# Refining a minibinder against a four-helix bundle protein

The target is a four-helix bundle protein from Candidatus Woesebacteria bacterium RBG_13_36_22, possibly one domain of a longer chain.

Target sequence: MIDCFDEVFDEVNKQLELITVTSEGLAESKERAANFLVVEAVLIEYLRQIDGELAKRSSLKDATFANKINRVAGKNITERKINIATDEEYASIRESFEELDALREWVKGHIKIFENAHIMYRGFSREDR

The site runs along the target's helices. It includes aromatic residues (Phe5, Phe9, Trp106, Phe124), other nonpolar ones (Leu16, Ile19, Ile113, Met120), polar Asn13 and His110, and acidic Glu98 and Glu99. The binder is a helical, 63-residue miniprotein that meets this surface with its second and third helices.

Starting binder: SLEEEFERALEEVRSLRELPRVYDAFLARVERTGDEDAFLEAVELIQIPNEQFKRLLERRRSR

Modelled complex:
């Protein structure tokens, strides 16, 4: 699922640079406004895929926690919750979940950036002076 | 300056979860001013935290 991150990352950075390059006229501004909506749509679809995978990783993390919590050392539930954090299997699953959750937030941030860029260039494309 | 403030915030980042909050803080400041030039400046600076995000992801995968 996150296997296409490098492609998405490269495209996002290319488009971010284009936001700051001076447009040469109303027609170019209109084209950029449309292109930034396309980037936003690509990111929304990527976000949908990320959300689906997060649900799977969340379920796995919860199942692994439930399976292990009564098997780890600890005199009470609080101590066992602390100790499960160092369990190699659980830690690996938690890190995999946290990694994807961070990616989700990165994508959401860029969706907002390209929406703002679209609005800005839509405004530029409507200026007659 | 926004650049100095952004660099200072970036120095505080210790985990992948903190980077989106840095983005949000910068964009919130830019949106609050309503200044297109400030938005453009923030977009130019965003590449720094984008590279840090990629490095943090690669670092976790290499463990």
């Amino acid at each position: 699922m996150i296997d296409c991150f490098d492609e998405v990352f490269d495209e996002v950075n290319k488009q971010l640079e284009l936001i700051t390059v001076t447009s040469e006229g109303l027609a170019e501004s209109k084209e950029r406004a449309a292109n930034f909506l396309v980037v936003e749509a690509v990111l929304i679809e990527y976000l949908r895929q990320i959300d689906g995978e997060l649900a799977k990783r969340s379920s796995l993390k919860d199942a692994t926690f439930a399976n292990k919590i009564n098997r780890v050392a600890g005199k009470n539930i609080t101590e066992r919750k602390i100790n499960i954090a160092t369990d190699e299997e659980y830690a690996s699953i938690r890190e995999s979940f946290e990694e994807l959750d961070a990616l989700r937030e990165w994508v959401k941030g860029h969706i907002k950036i390209f929406e703002n860029a679209h609005i800005m260039y839509r405004g530029f494309s409507r200026e007659d002076r | 300056s926004l650049e100095e403030e952004f660099e200072r915030a970036l120095e505080e980042v210790r985990s992948l979860r903190e980077l989106p909050r840095v983005y949000d803080a910068f964009l919130a400041r830019v949106e609050r001013t309503g200044d297109e030039d400030a938005f453009l400046e923030a977009v130019e600076l965003i590449q720094i935290p984008n590279e840090q995000f990629k490095r943090l992801l690669e670092r976790r995968r290499s463990r």

All structures and binding effects here, however plausible, are computed rather than measured. Each variant is built on and compared with the best design so far, called the current lead. Residues belong to the binder unless assigned to the target.

Variant 1. The mutations are Glu31 to Asn, Leu40 to Arg and Leu57 to Lys. Glu31 bonds with target Lys112 and Asn116, Leu40 rests on target Ile19, Thr20 and Met120, and Leu57 meets target Phe5 and Glu99. Predicted binding is far weaker, and no reliable complex emerges. Placing charges against nonpolar surface is a likely cause.

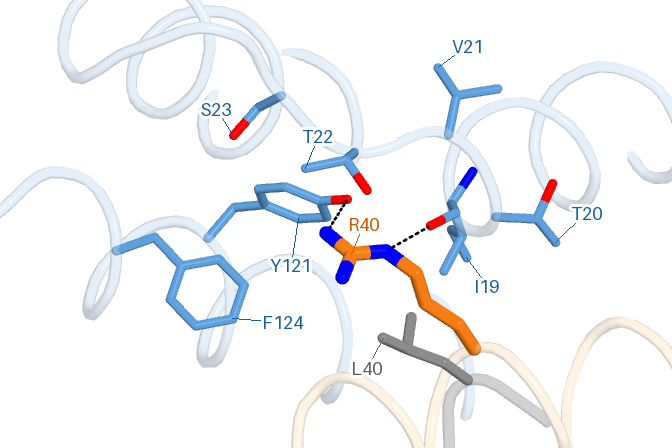
Leu40 to Arg near target Ile19, Thr20 and Phe124, with the old side chain gray, the new one orange and target residues blue. Each close-up shows one of several predicted models, with close polar atoms joined by dashes; only those that persist from model to model count as bonds in the text.

Variant 2. Glu31 to Asp shortens the partner of target Lys112, while Asn50 to Asp alters a residue that hydrogen-bonds to target Asn13, Trp106 and His110. Computed binding goes down sharply, leaving the binder's placement uncertain. Aspartate lacks asparagine's hydrogen-bond donor, and its charge may be costly to bury.

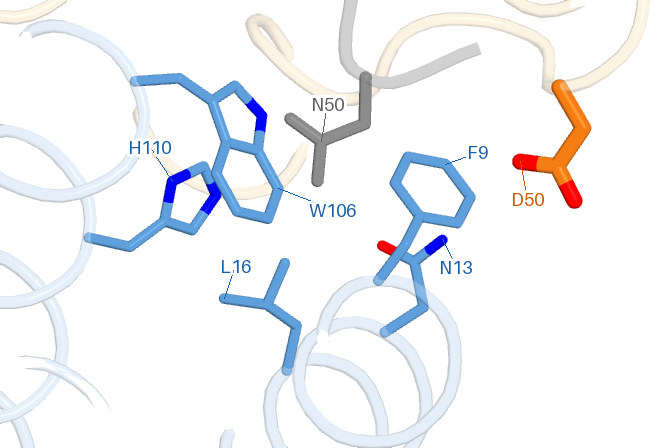
Asn50 to Asp, overlaid on the earlier pose, with target Asn13, Trp106 and His110.

Variant 3. Phe39, nestled among target Ile113, Asn116, Ala117 and Met120, becomes Leu. Alongside come Glu44 to Ser, against target Thr20, and Leu57 to Phe, against target Phe5 and Glu99. This variant is predicted to bind worse. Its pose is unreliable, though leucine may underfill the space the Phe39 ring occupies.

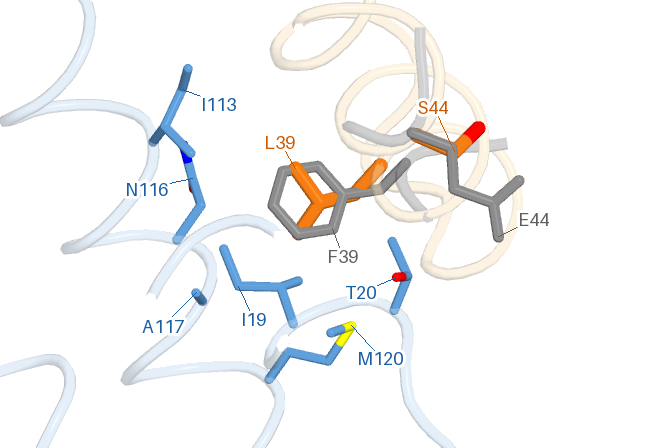
Phe39 to Leu and Glu44 to Ser, with target Thr20, Ile113 and Met120.

Variant 4. Gln47 to Asn changes a residue that only grazes target Glu17, and Glu51 to Gly removes a side chain lying on target Phe9. Predicted affinity is essentially unchanged, so the starting design remains the lead. Neither new residue holds a steady contact, suggesting that both positions are peripheral.

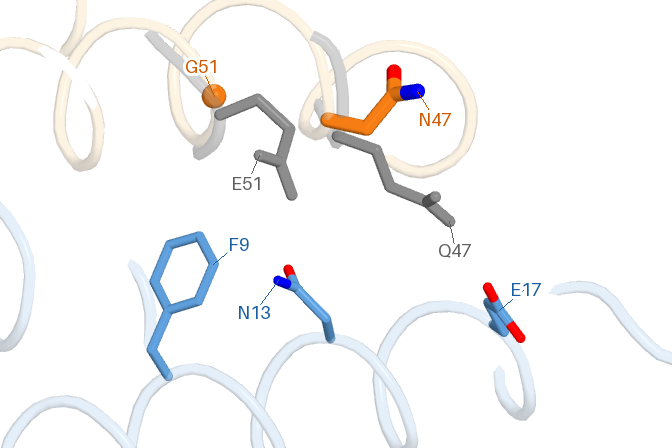
Gln47 to Asn and Glu51 to Gly, with target Phe9, Asn13 and Glu17.

Variant 5. Leu27, on target Ile113, becomes Tyr. Glu36, on target Met120 and Phe124, becomes Pro, and neighboring Leu40, on target Ile19, Thr20 and Met120, becomes Ile. Predicted binding is stronger, and all three mutations enter the current lead. Tyr27 also reaches target Gly109, Pro36 keeps both partners, and Ile40 lets go of target Ile19. Proline may suit the start of the third helix and its nonpolar surroundings, but the credit cannot be divided.

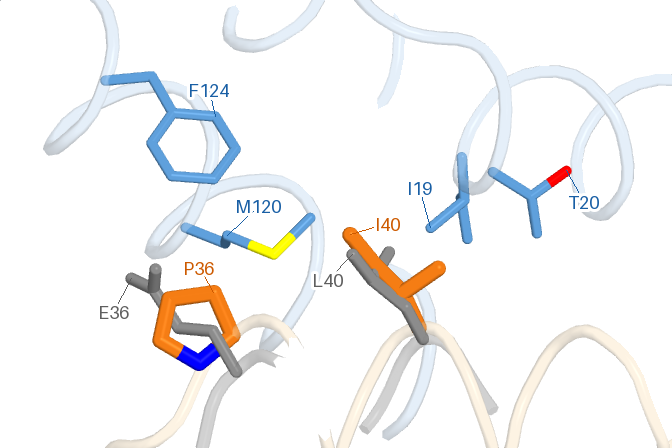
Leu40 to Ile and Glu36 to Pro, with target Thr20, Met120 and Phe124.

Variant 6. Glu31 to Pro replaces the salt-bridge partner of target Lys112, and Phe53 to Lys replaces a ring surrounded by target Phe5, Ala102, Leu103 and Trp106. Predicted affinity is lower. Pro31 makes no lasting contact, and Lys53 retains only target Phe5 and Trp106. A slim, charged chain probably fills this hydrophobic pocket poorly, and proline may strain the second helix.

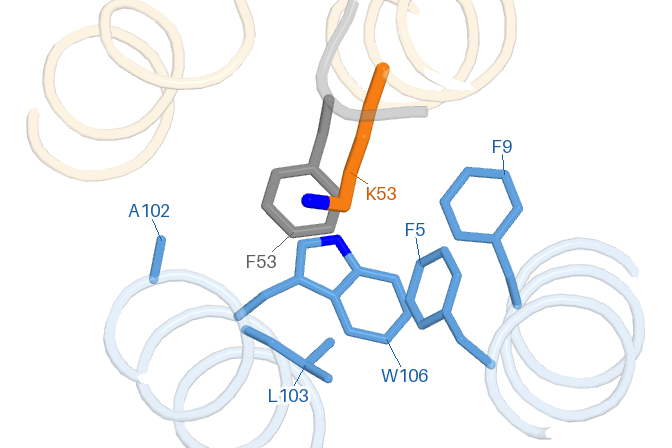
Phe53 to Lys among target Phe5, Ala102, Leu103 and Trp106.

Variant 7. This combines Leu16 to Tyr, Tyr23 to Ser and Gln47 to Asn. Leu16 leans on target Glu99, Tyr23 packs against and hydrogen-bonds to target Trp106, and Gln47 brushes target Asn13. Computed binding goes down. Tyr16 only skims target Ala102, and Ser23 loses hold of the tryptophan. Since Asn47 was tolerated in variant 4, the other two mutations are likelier causes.

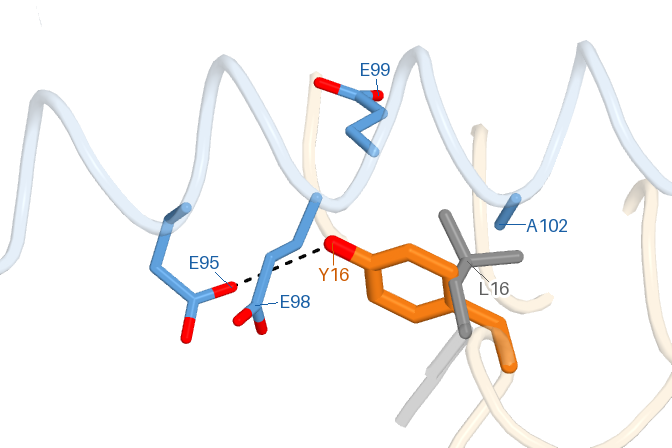
Leu16 to Tyr, with target Glu98, Glu99 and Ala102.

Variant 8. Glu31 to Asp and Leu57 to Val shorten two side chains, the first paired with target Lys112, the second touching target Phe5 and Glu99. The variant is predicted to bind better and becomes the current lead. Asp31 keeps the salt bridge, Val57 keeps target Phe5, and Pro20 now contacts target Ala102 and Glu105, perhaps because the binder settles differently. Asp31's presence here points toward Asp50 as the problem in variant 2.

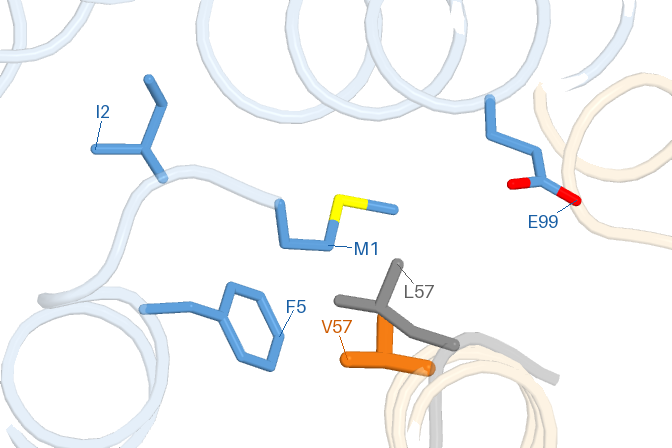
Leu57 to Val, with target Met1, Phe5 and Glu99.

Variant 9. Leu16, on target Glu99, becomes Gln, and Ile40, on target Thr20 and Met120, becomes Ser. Asn50, bonded to target Asn13, Trp106 and His110, becomes Trp. Predicted affinity is much lower, with no dependable binding mode. Tryptophan is probably too bulky for that polar network, and serine offers little nonpolar packing.

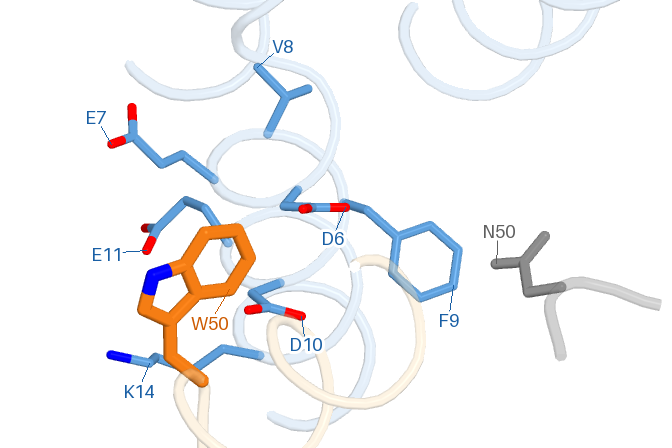
Asn50 to Trp, overlaid on the earlier pose, near target Asp6, Phe9 and Asp10.

Variant 10. Pro36 to Phe and Ile40 to Leu change two residues that share target Met120 and also touch target Phe124 and Thr20, respectively. Computed binding goes down steeply. Phe36 loses target Phe124, while Leu40 trades target Met120 for Ile19, and Phe39 also leaves that methionine. The larger ring may disturb the fit at this end of the site.

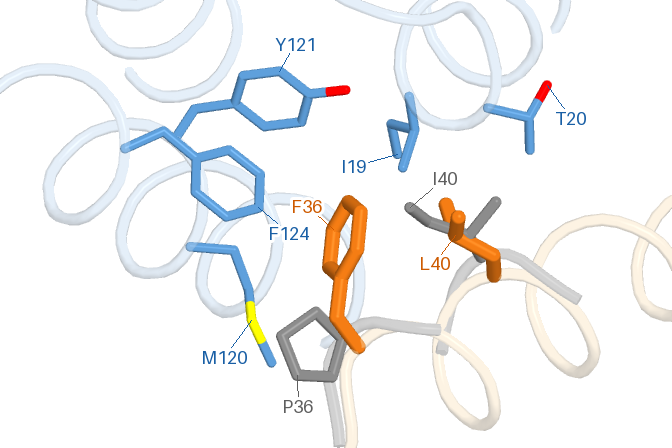
Pro36 to Phe and Ile40 to Leu, with target Ile19, Met120 and Phe124.

Variant 11. Leu16 to Glu sits beside target Glu99, and Phe39 to Tyr adds a hydroxyl among target Ile19, Ile113, Asn116, Ala117 and Met120. The variant is predicted to bind far worse and cannot be placed with confidence. Repulsion between the glutamates, a buried hydroxyl, or both could be responsible.

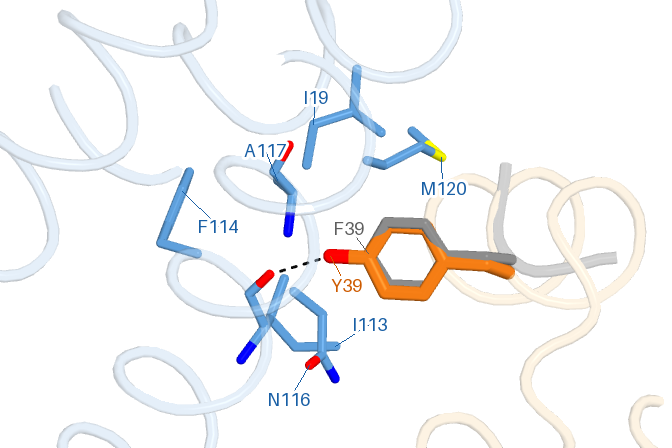
Phe39 to Tyr among target Ile19, Ile113, Ala117 and Met120.

Variant 12. Val30, at the fringe of target Asn116, and Glu44, on target Thr20, both become Ile. Phe53, in the pocket beside target Phe5 and Trp106, becomes Asn. Predicted binding is much weaker. The isoleucines preserve the old contacts, but Asn53 merely grazes target Phe5, Phe9 and Trp106, so an emptied pocket is the likeliest explanation.

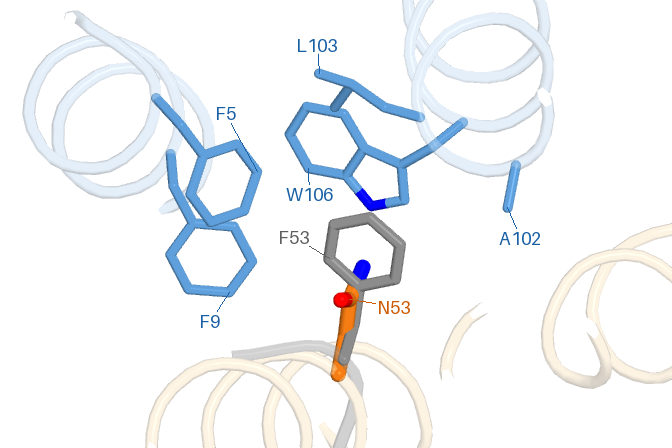
Phe53 to Asn, with target Phe5, Phe9, Leu103 and Trp106.

Variant 13. Arg17 to His, the sole mutation, replaces a residue that lies against target Glu98 and forms a salt bridge with it. Computed binding holds about level, and the current lead stays. His17 keeps the packing without the salt bridge, which therefore seems to add little.

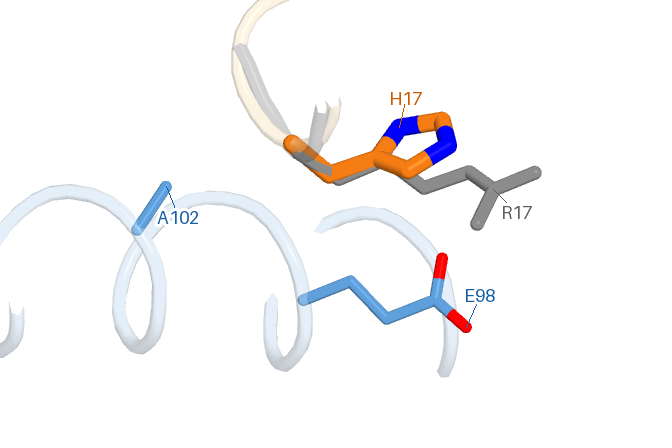
Arg17 to His, with target Glu98 and Ala102.

Variant 14. Tyr23 to Asn alters the partner of target Trp106, and Ile46 to Leu reshapes a side chain resting on target Leu16. Predicted affinity is far lower. Leu46 keeps its contact and adds target His110, but Asn23 scarcely reaches the tryptophan. As in variant 7, losing the tyrosine's ring and hydrogen bond probably matters.

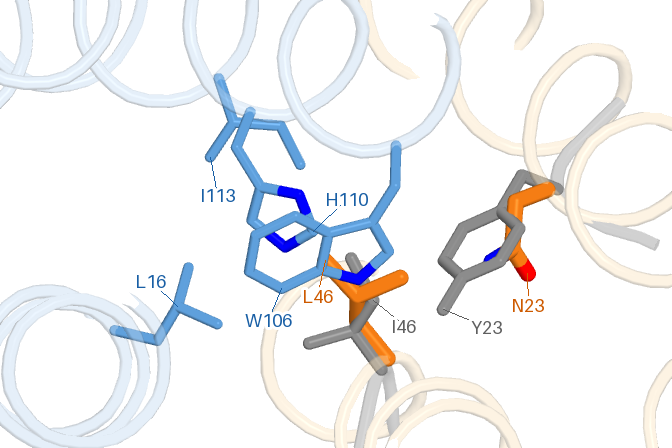
Tyr23 to Asn and Ile46 to Leu, with target Leu16, Trp106 and His110.

Variant 15. Phe39 to Gly removes the ring held among target Ile19, Ile113, Asn116, Ala117 and Met120. Computed binding goes down drastically, and no trustworthy pose remains. This lone mutation isolates the importance of Phe39: glycine presumably leaves a cavity and may also loosen the helix.

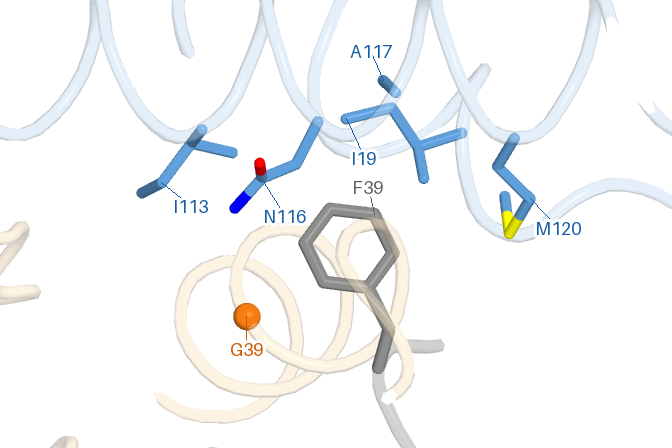
Phe39 to Gly, overlaid on the earlier pose, with target Ile113, Ala117 and Met120.

Variant 16. Asp24, which has no regular target partner, becomes Arg. Ile46, on target Leu16, and Phe53, among target Phe5, Ala102, Leu103 and Trp106, both become Leu. Predicted binding is far weaker. Arg24 stays unengaged, Leu46 shifts to target Ile113, and Leu53 loses target Ala102 and Leu103. Hydrophobicity alone may not suffice at position 53, although Leu46, shared with variant 14, could contribute.

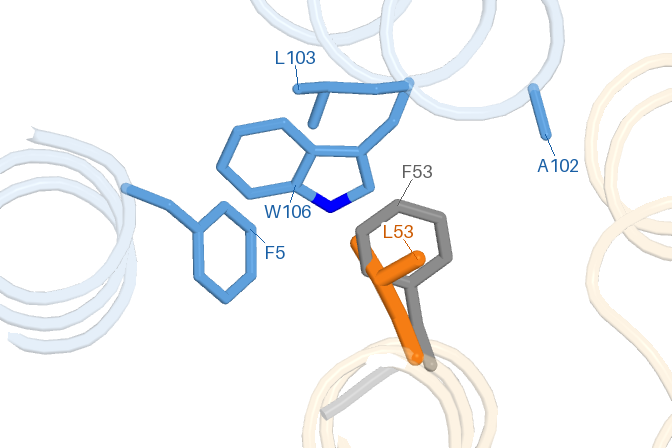
Phe53 to Leu among target Phe5, Ala102, Leu103 and Trp106.

Variant 17. Arg17 to Val changes the partner of target Glu98, and Lys54 to Tyr changes a residue on target Phe9. Asn50 to Leu replaces the amide bonded to target Asn13, Trp106 and His110. The variant is predicted to bind much worse, and its pose is unresolved. Leucine resembles asparagine in size but cannot supply those hydrogen bonds, a plausible cause.

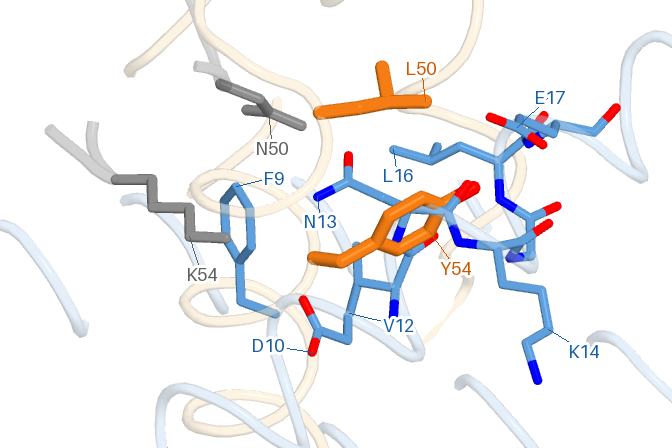
Asn50 to Leu and Lys54 to Tyr, overlaid on the earlier pose, with target Phe9, Asp10 and Asn13.

Variant 18. Leu16 to Ile moves the branch point of a side chain touching target Glu99. Predicted affinity is higher, making this the current lead. Ile16 touches the same glutamate, so the contacts do not explain the gain, though it belongs to this mutation alone.

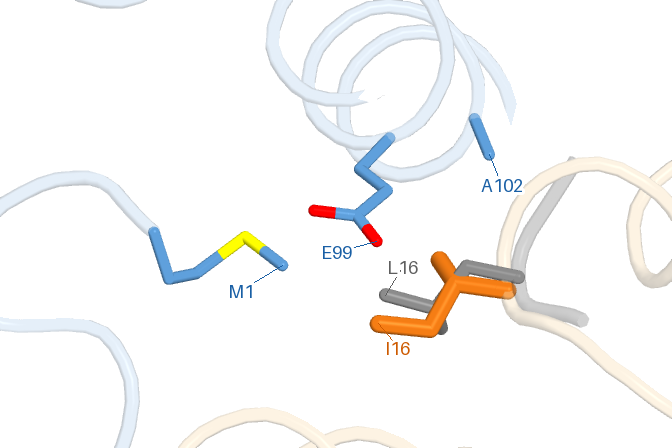
Leu16 to Ile, with target Met1, Glu99 and Ala102.

Variant 19. Glu12 to Gly and Arg21 to Lys affect residues without steady target contacts, while Glu44 to Arg reverses a charge beside target Thr20. Computed binding goes down greatly. Arg44 still meets the threonine, but Ile16 leaves target Glu99 and Tyr23 loses its hydrogen bond to target Trp106. The cause may be indirect, perhaps glycine destabilizing the first helix.

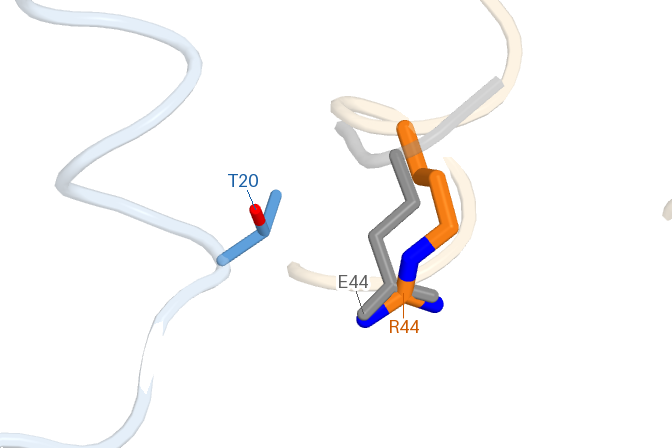
Glu44 to Arg beside target Thr20.

Variant 18 is the best design overall and is predicted to bind far better than the starting binder, with a confidently modelled interface. It carries Leu16 to Ile, Leu27 to Tyr, Glu31 to Asp, Glu36 to Pro, Leu40 to Ile and Leu57 to Val.

Final binder: SLEEEFERALEEVRSIRELPRVYDAFYARVDRTGDPDAFIEAVELIQIPNEQFKRLVERRRSR

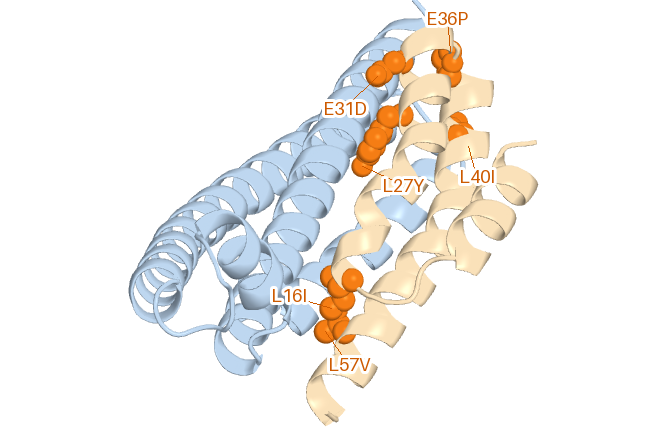
The final complex, with the target pale blue, the binder pale orange and the side chains that differ from the start as orange spheres.

The predictions favor a binder that keeps four central residues. Phe39 fills the space by target Ile113, Ala117 and Met120, and Phe53 the pocket by target Phe5, Leu103 and Trp106. Between them, Asn50 hydrogen-bonds to target Asn13, Trp106 and His110, while Tyr23 engages the same tryptophan. Every variant replacing one of these is predicted to bind worse, though only Phe39 was changed alone.

Around this core, the predictions favor compact nonpolar side chains at positions 16, 36, 40 and 57, and Tyr27 over target Gly109; of these, only Ile16 has an isolated benefit. Positions 47 and 51 appear tolerant, and the Arg17 salt bridge dispensable, although the final model pairs Lys54, Arg60, Arg61 and Arg63 with acidic target residues. The changes to avoid are shrinking the three central aromatic side chains, putting charged or polar groups into the nonpolar patches, and replacing the amide at position 50.